The target is a bacterial DUF721 domain-containing protein.

Target sequence: MSDKPIQRVGDALERYLEKSGLTDRLAQASVIEEWPRLVGERIARVCQPESVSQDGTLFVKVSSGAWMQELQLMTPEILERLRAEGKKINRIMWRAA

Starting binder sequence: DEDLDSDELKYLIMLKRKLKKLKEFDFEVLIEVAKEVYKKFIKAKKKKKKISKGKSKKYVILILKFLRNILKEAGIDSEEILEKLEEYFEEFFN

This is the structural model for those sequences.
Amino acid sequence: MSDKPIQRVGDALERYLEKSGLTDRLAQASVIEEWPRLVGERIARVCQPESVSQDGTLFVKVSSGAWMQELQLMTPEILERLRAEGKKINRIMWRAA
Amino acid sequence: DEDLDSDELKYLIMLKRKLKKLKEFDFEVLIEVAKEVYKKFIKAKKKKKKISKGKSKKYVILILKFLRNILKEAGIDSEEILEKLEEYFEEFFN
């Protein structure tokens, strides 16, 4: 039986997230909140992520149809950035508004 | 378990970010931070009319589950401690 002092809340939180498999799921979902930082203000102005599936598909609504082809061409670059941030996103589905 | 929707995930992200900043393990501080996250999240959803009055309780239940699991990872799983957490939770419902 351990009667040791309780560790920092952040450490216990990190352990729980790792054991439960939530670390990757929350990283995926955080893309929605962090979108402007991840893709820049120009891109964030013309599209908004709406959801991310557990298999790593990011669904993004495009509000400016003129940007649709440009965003599709930028997909590999955006995915590389998301992967570098540990977001576990495998593909982007761009949807017209 | 794996059926968390996007709003629940956003809620847990807010909670994670606030809890990650805590340096000392203190039940009162833990509960106070959790209440702050809940109130902020619910206020934002009500402003966008994305939640009816009767459905906010699932987010309270979710936060309690999250806190219980964090406590268990810290080695706090005695029945007495878990009952104390529920007491803090009851005050949270006010």

Every structure and outcome here is a model's prediction, and none has been checked by experiment.

We begin with the binder mutation L4V, and the predicted verdict is reduced binding. This loop leucine grazes the target's L22 and R25, while valine keeps only the light touch on R25. The shorter side chain may lack the reach this spot needs, so leucine stays.

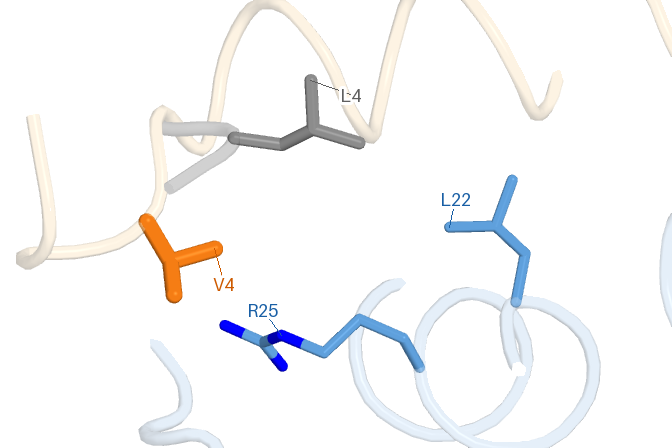
Binder mutation L4V beside target L22 and R25, with the old side chain gray, the new one orange and target residues blue. Each close-up shows one of several predicted models, with close polar atoms joined by dashes; the text follows the consensus of the predictions, so the two can differ.

The L9V variant is predicted to perform far worse than the best design so far. In the binder's first helix, L9 rests against target R25 and A29. Valine reaches only A29, and the salt bridge from binder R17 to target E33 also disappears. Leucine's extra length probably helps seat the whole helix.

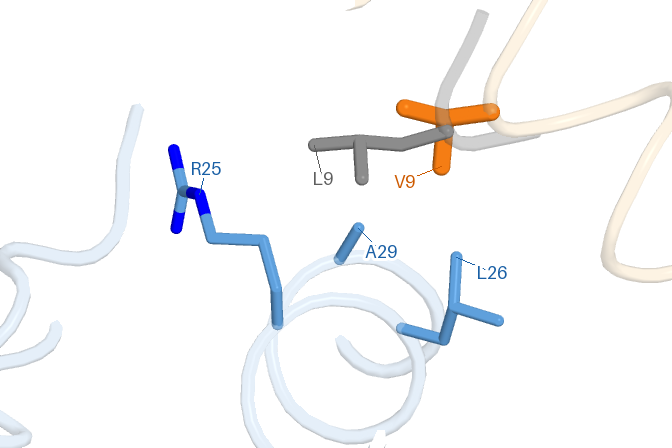
Binder mutation L9V with target R25, L26 and A29.

Our model suggests that K10L enhances recognition of the target. The lysine, also in the first helix, has no lasting partner, whereas leucine settles against target I32, plausibly burying more hydrophobic surface. Binder S6 also gains contact with target S51, and binder L30 with target V9. We carry K10L forward.

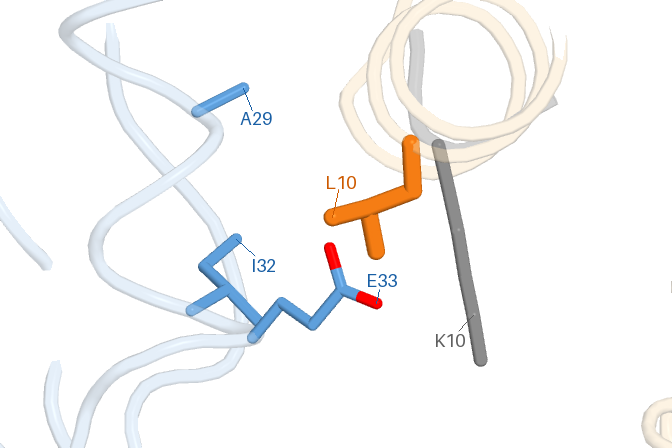
Binder mutation K10L with target A29, I32 and E33.

Carrying L22I, the binder is expected to hold the target about as well as the best design so far. Either side chain at this loop position lies against target V9, although binder L30 loses its contact there. The site seems to accept both hydrophobic shapes, and we keep leucine.

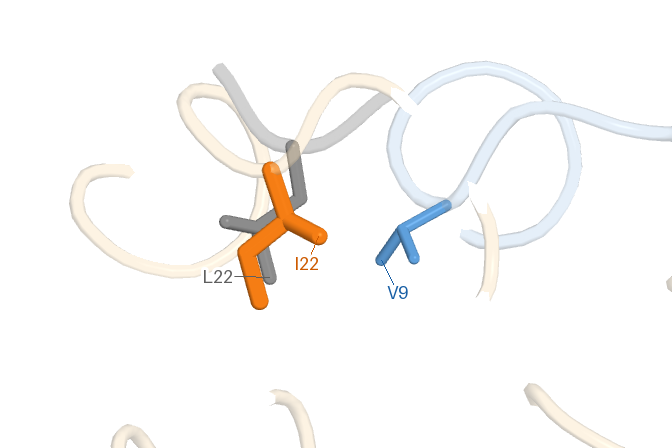
Binder mutation L22I with target V9.

For F66I+E73K, predicted affinity falls sharply. Both positions lie in the binder's third helix. F66 spans target L13, Y16 and L17, but isoleucine retains only Y16. E73 lies along target A12, R15 and Y16 and forms a salt bridge with K19. Lysine shifts toward target I6 and puts a positive charge near K19. Lost packing and charge repulsion could both contribute, and this variant cannot separate them.

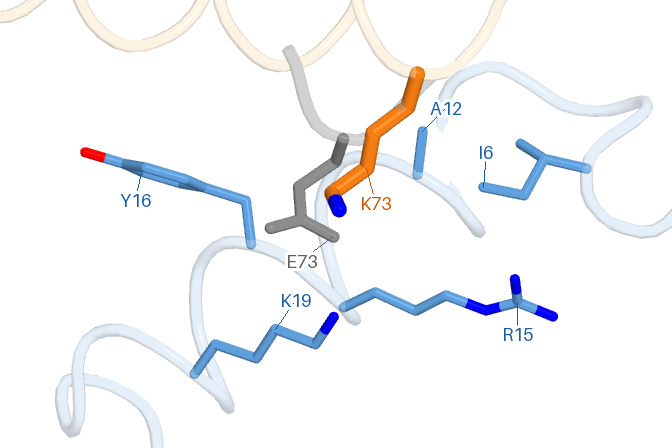
Binder mutation E73K with target I6, A12, R15, Y16 and K19.

The short version for S6T+I13L: likely better binding. In the first helix, threonine keeps serine's contact with target S51 and adds a hydrogen bond to the backbone of V52, in a target strand. Leucine at binder position 13 stays against target L26 and S30 but gives up A29, which binder L10 now touches, along with E33. The new hydrogen bond and rearranged packing may each help, and both mutations go forward.

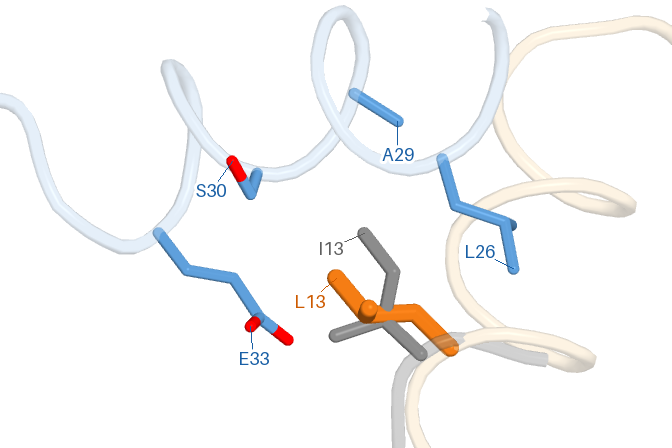
Binder mutation I13L with target L26, A29, S30 and E33.

The computed verdict on K20T is essentially unchanged binding. This first-helix lysine only brushes target L13 and E14 in this comparison, and threonine brushes L13 alone. A backbone hydrogen bond between binder K23 and target V9 also goes, at no evident cost. Lysine stays.

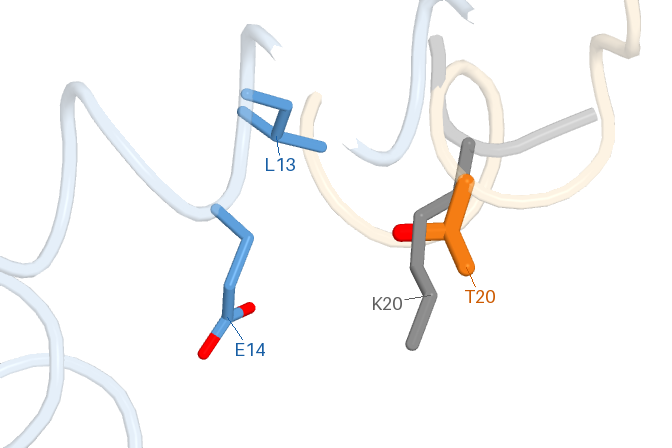
Binder mutation K20T with target L13 and E14.

In the prediction, the A74G variant performs on par with the best design so far. Alanine and glycine at this third-helix position both skim target P5, I6 and A12. The methyl group apparently contributes little, and the mutation is left behind.

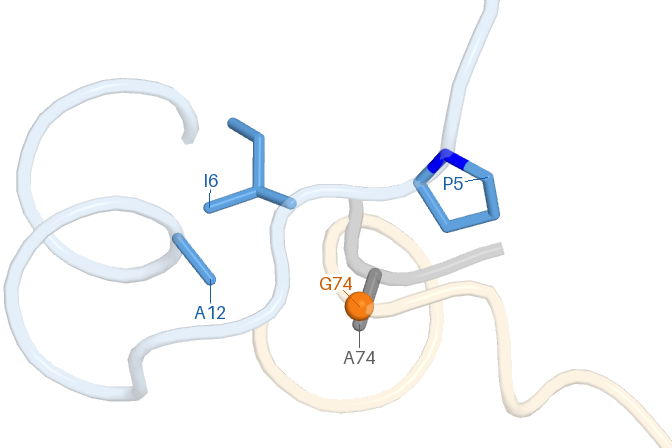
Binder mutation A74G with target P5, I6 and A12.

Our model suggests that K53P+F92L improves recognition of the target. Position 53 is in the binder's third helix and position 92 in its fourth, and neither engages the target before or after. The contacts do not explain the gain, though an effect on the binder's own fold is possible. We keep the pair.

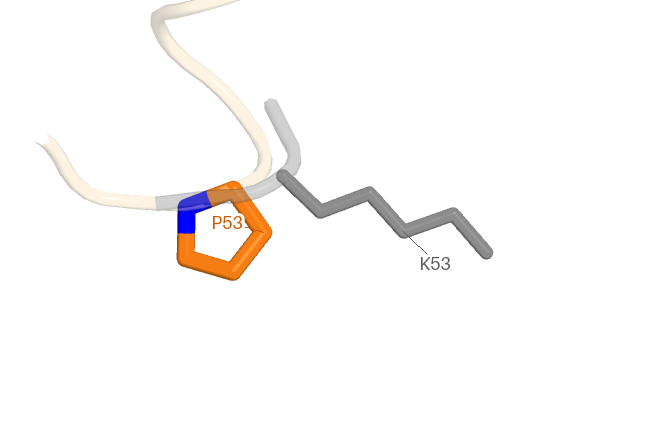
Binder mutation K53P, with no target residue close enough to draw.

With Y38L+E87K, the modelled interaction is weaker than that of the best design so far. These positions, in the binder's second and fourth helices, also stay clear of the target. Binder K16 gains a contact with target L13, which hardly accounts for a loss. The cause may lie within the binder, and we drop both mutations.

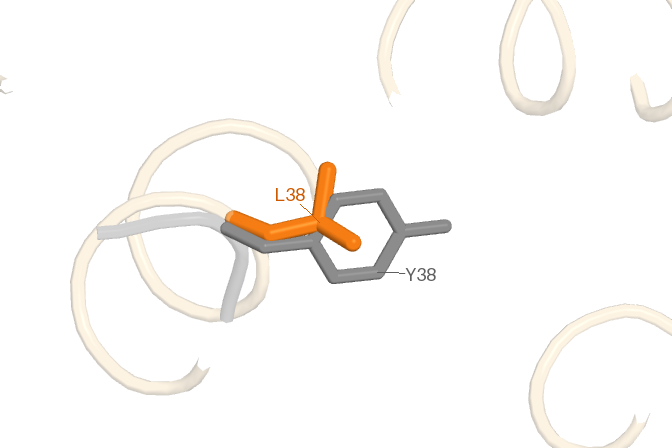
Binder mutation Y38L, with no target residue close enough to draw.

For R17K, predicted affinity is retained. From the first helix, arginine forms salt bridges with target E33 and E34. Lysine keeps the bridge to E33, and binder L13 gains contact with that glutamate too. A positive charge near this acidic patch may be enough, but with nothing gained overall, arginine stays.

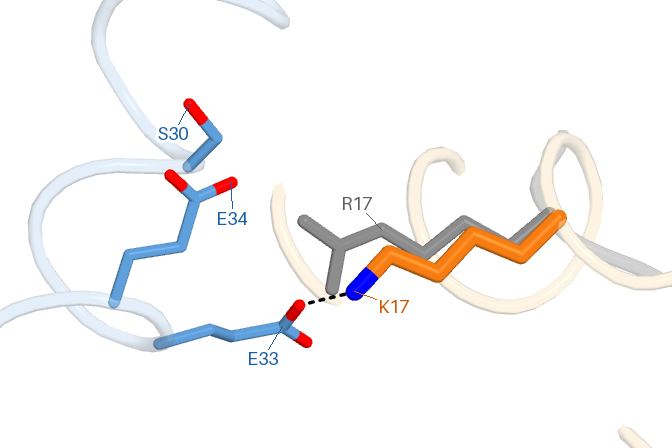
Binder mutation R17K with target S30, E33 and E34.

The short version for Y38L+F66L: likely much worse binding. Position 38 again makes no contact. Leucine at 66 holds target L13 and Y16 but misses L17. Binder N69 loses its hydrogen bond to target Y16, binder F25 leaves target A12, and the backbone bond from binder K23 goes. A smaller residue at 66 may loosen this region, but Y38L was also in an earlier weakened variant and could share the blame.

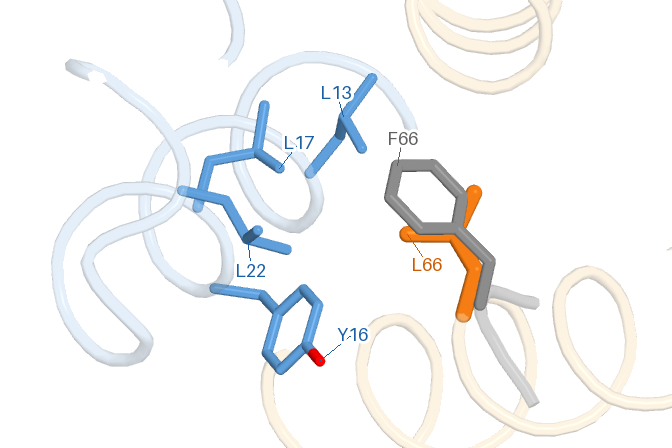
Binder mutation F66L with target L13, Y16, L17 and L22.

On M14K, the predicted verdict is no real change in binding. The first-helix methionine has no regular partner on the target, while lysine forms a salt bridge with E33. An exposed ion pair may barely repay the cost of shedding water, particularly with binder R17 already serving that glutamate. We keep methionine.

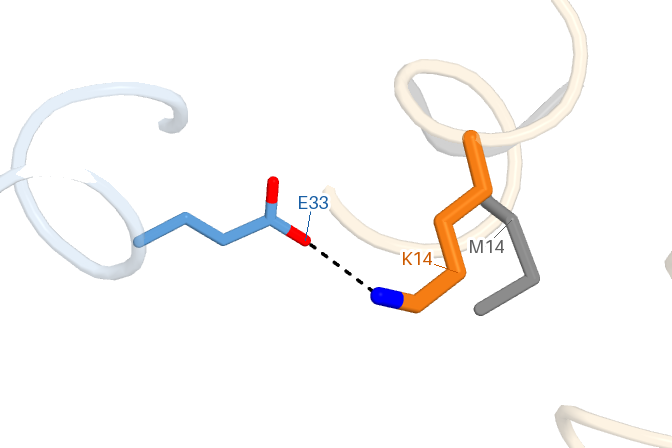
Binder mutation M14K with target E33.

The F66L+A74G variant is expected to perform far worse than the best design so far. Leucine again misses target L17, and glycine loses the faint touch on target A12. Binder N69 loses its hydrogen bond to target Y16, and binder I70 loses contact with that ring. A new backbone hydrogen bond from binder E73 to target I6 does not rescue the design. Since A74G alone was neutral earlier, F66L is the likely cause, suggesting that this patch needs phenylalanine's broad ring.

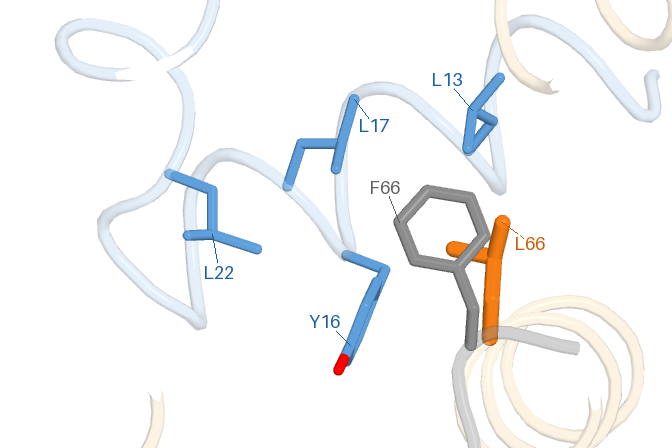
Binder mutation F66L with target L13, Y16, L17 and L22.

Our model suggests that L13Q+F25Q hinders recognition of the target. Glutamine at binder position 13 keeps target L26 but loses S30. In the binder's loop, F25 covers target Q7, R8, V9 and A12, whereas glutamine meets only R8. Both mutations trade a hydrophobic side chain for a polar one, which probably weakens packing, though we cannot divide the loss between them. Neither is kept.

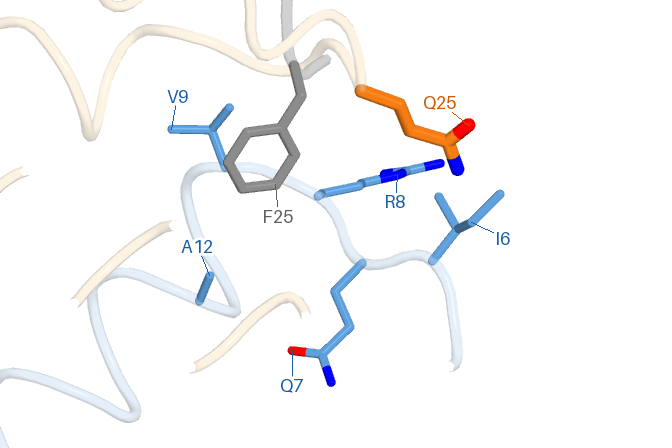
Binder mutation F25Q with target I6, Q7, R8, V9 and A12.

Carrying L4F+E87K, the binder forms a predicted interaction that roughly matches the best design so far. Phenylalanine preserves the backbone hydrogen bond to target R25 and adds contact with target L22, which binder L12 now touches too. Position 87 remains away from the target. Position 4 seems to have room for a larger residue, although the mutations could offset each other. We adopt neither.

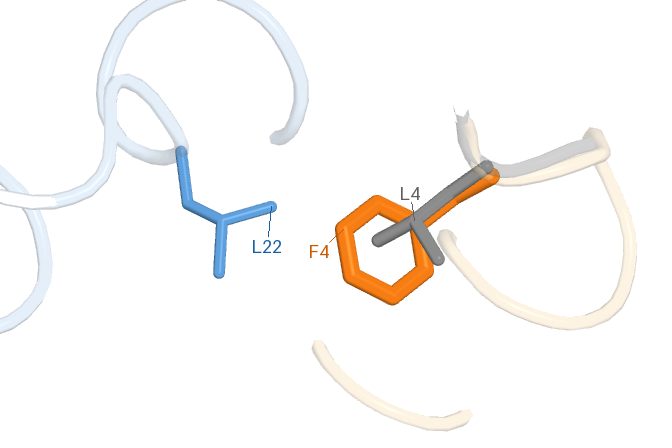
Binder mutation L4F with target L22.

For L19F+F25Y, predicted affinity is diminished. In the first helix, binder L19 touches target V9 and L13, but phenylalanine keeps only V9. Tyrosine at 25 also keeps only V9, giving up target Q7, R8 and A12. Binder K23 loses its backbone bond, and binder I70 leaves target Y16. The bulkier ring at 19 or the added hydroxyl at 25 may spoil a close fit, and both are set aside.

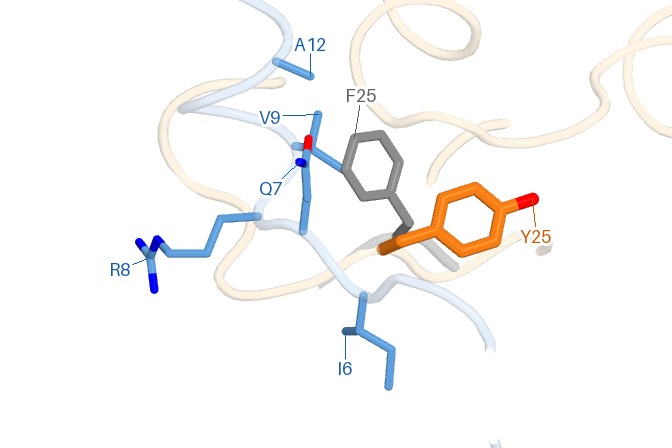
Binder mutation F25Y with target I6, Q7, R8, V9 and A12.

The best design overall combines S6T+K10L+I13L+K53P+F92L. It is predicted to bind far better than the start, with a confidently modelled interface.

Final binder sequence: DEDLDTDELLYLLMLKRKLKKLKEFDFEVLIEVAKEVYKKFIKAKKKKKKISPGKSKKYVILILKFLRNILKEAGIDSEEILEKLEEYFEELFN

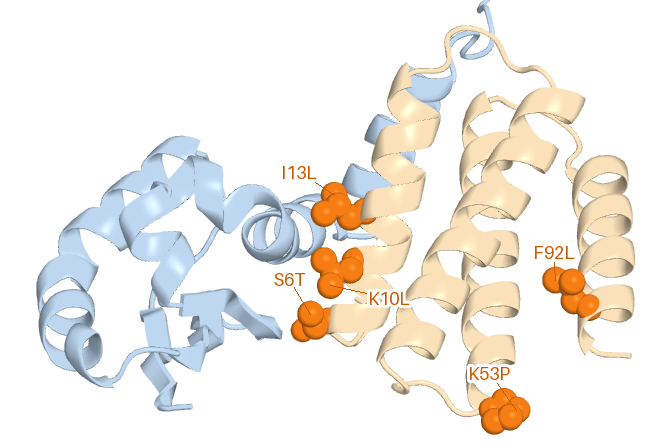
The final complex, with the target pale blue, the binder pale orange and side chains that differ from the start shown as orange spheres.

So what does this target want? The predictions favor hydrophobic coverage of two helical surfaces. Along the target's R25 to E33 stretch, they favor leucines at binder positions 9, 10 and 13. Beside these, binder T6 hydrogen-bonds to the backbone of target V52, and the backbone of binder L4 to target R25. Along the target's V9 to L17 stretch, they favor phenylalanine at binder positions 66 and 25, supported by binder L19, I70 and either leucine or isoleucine at 22, with binder N69 hydrogen-bonding to target Y16.

Around that packing, the favored design matches charges: arginine or lysine at binder position 17 faces target E33, and binder E73 faces target K19. Binder K20 pairs with target E14 in the final model, though it appears replaceable, and an extra salt bridge from position 14 adds nothing evident. Binder P53 and L92 help as a pair, for reasons the contacts do not reveal.

The predictions argue most clearly against shrinking binder L9 or F66, and also against valine at position 4. With less certainty, because these mutations came in pairs, they disfavor lysine at 73, glutamine at 13 or 25, tyrosine at 25, phenylalanine at 19 and leucine at 38.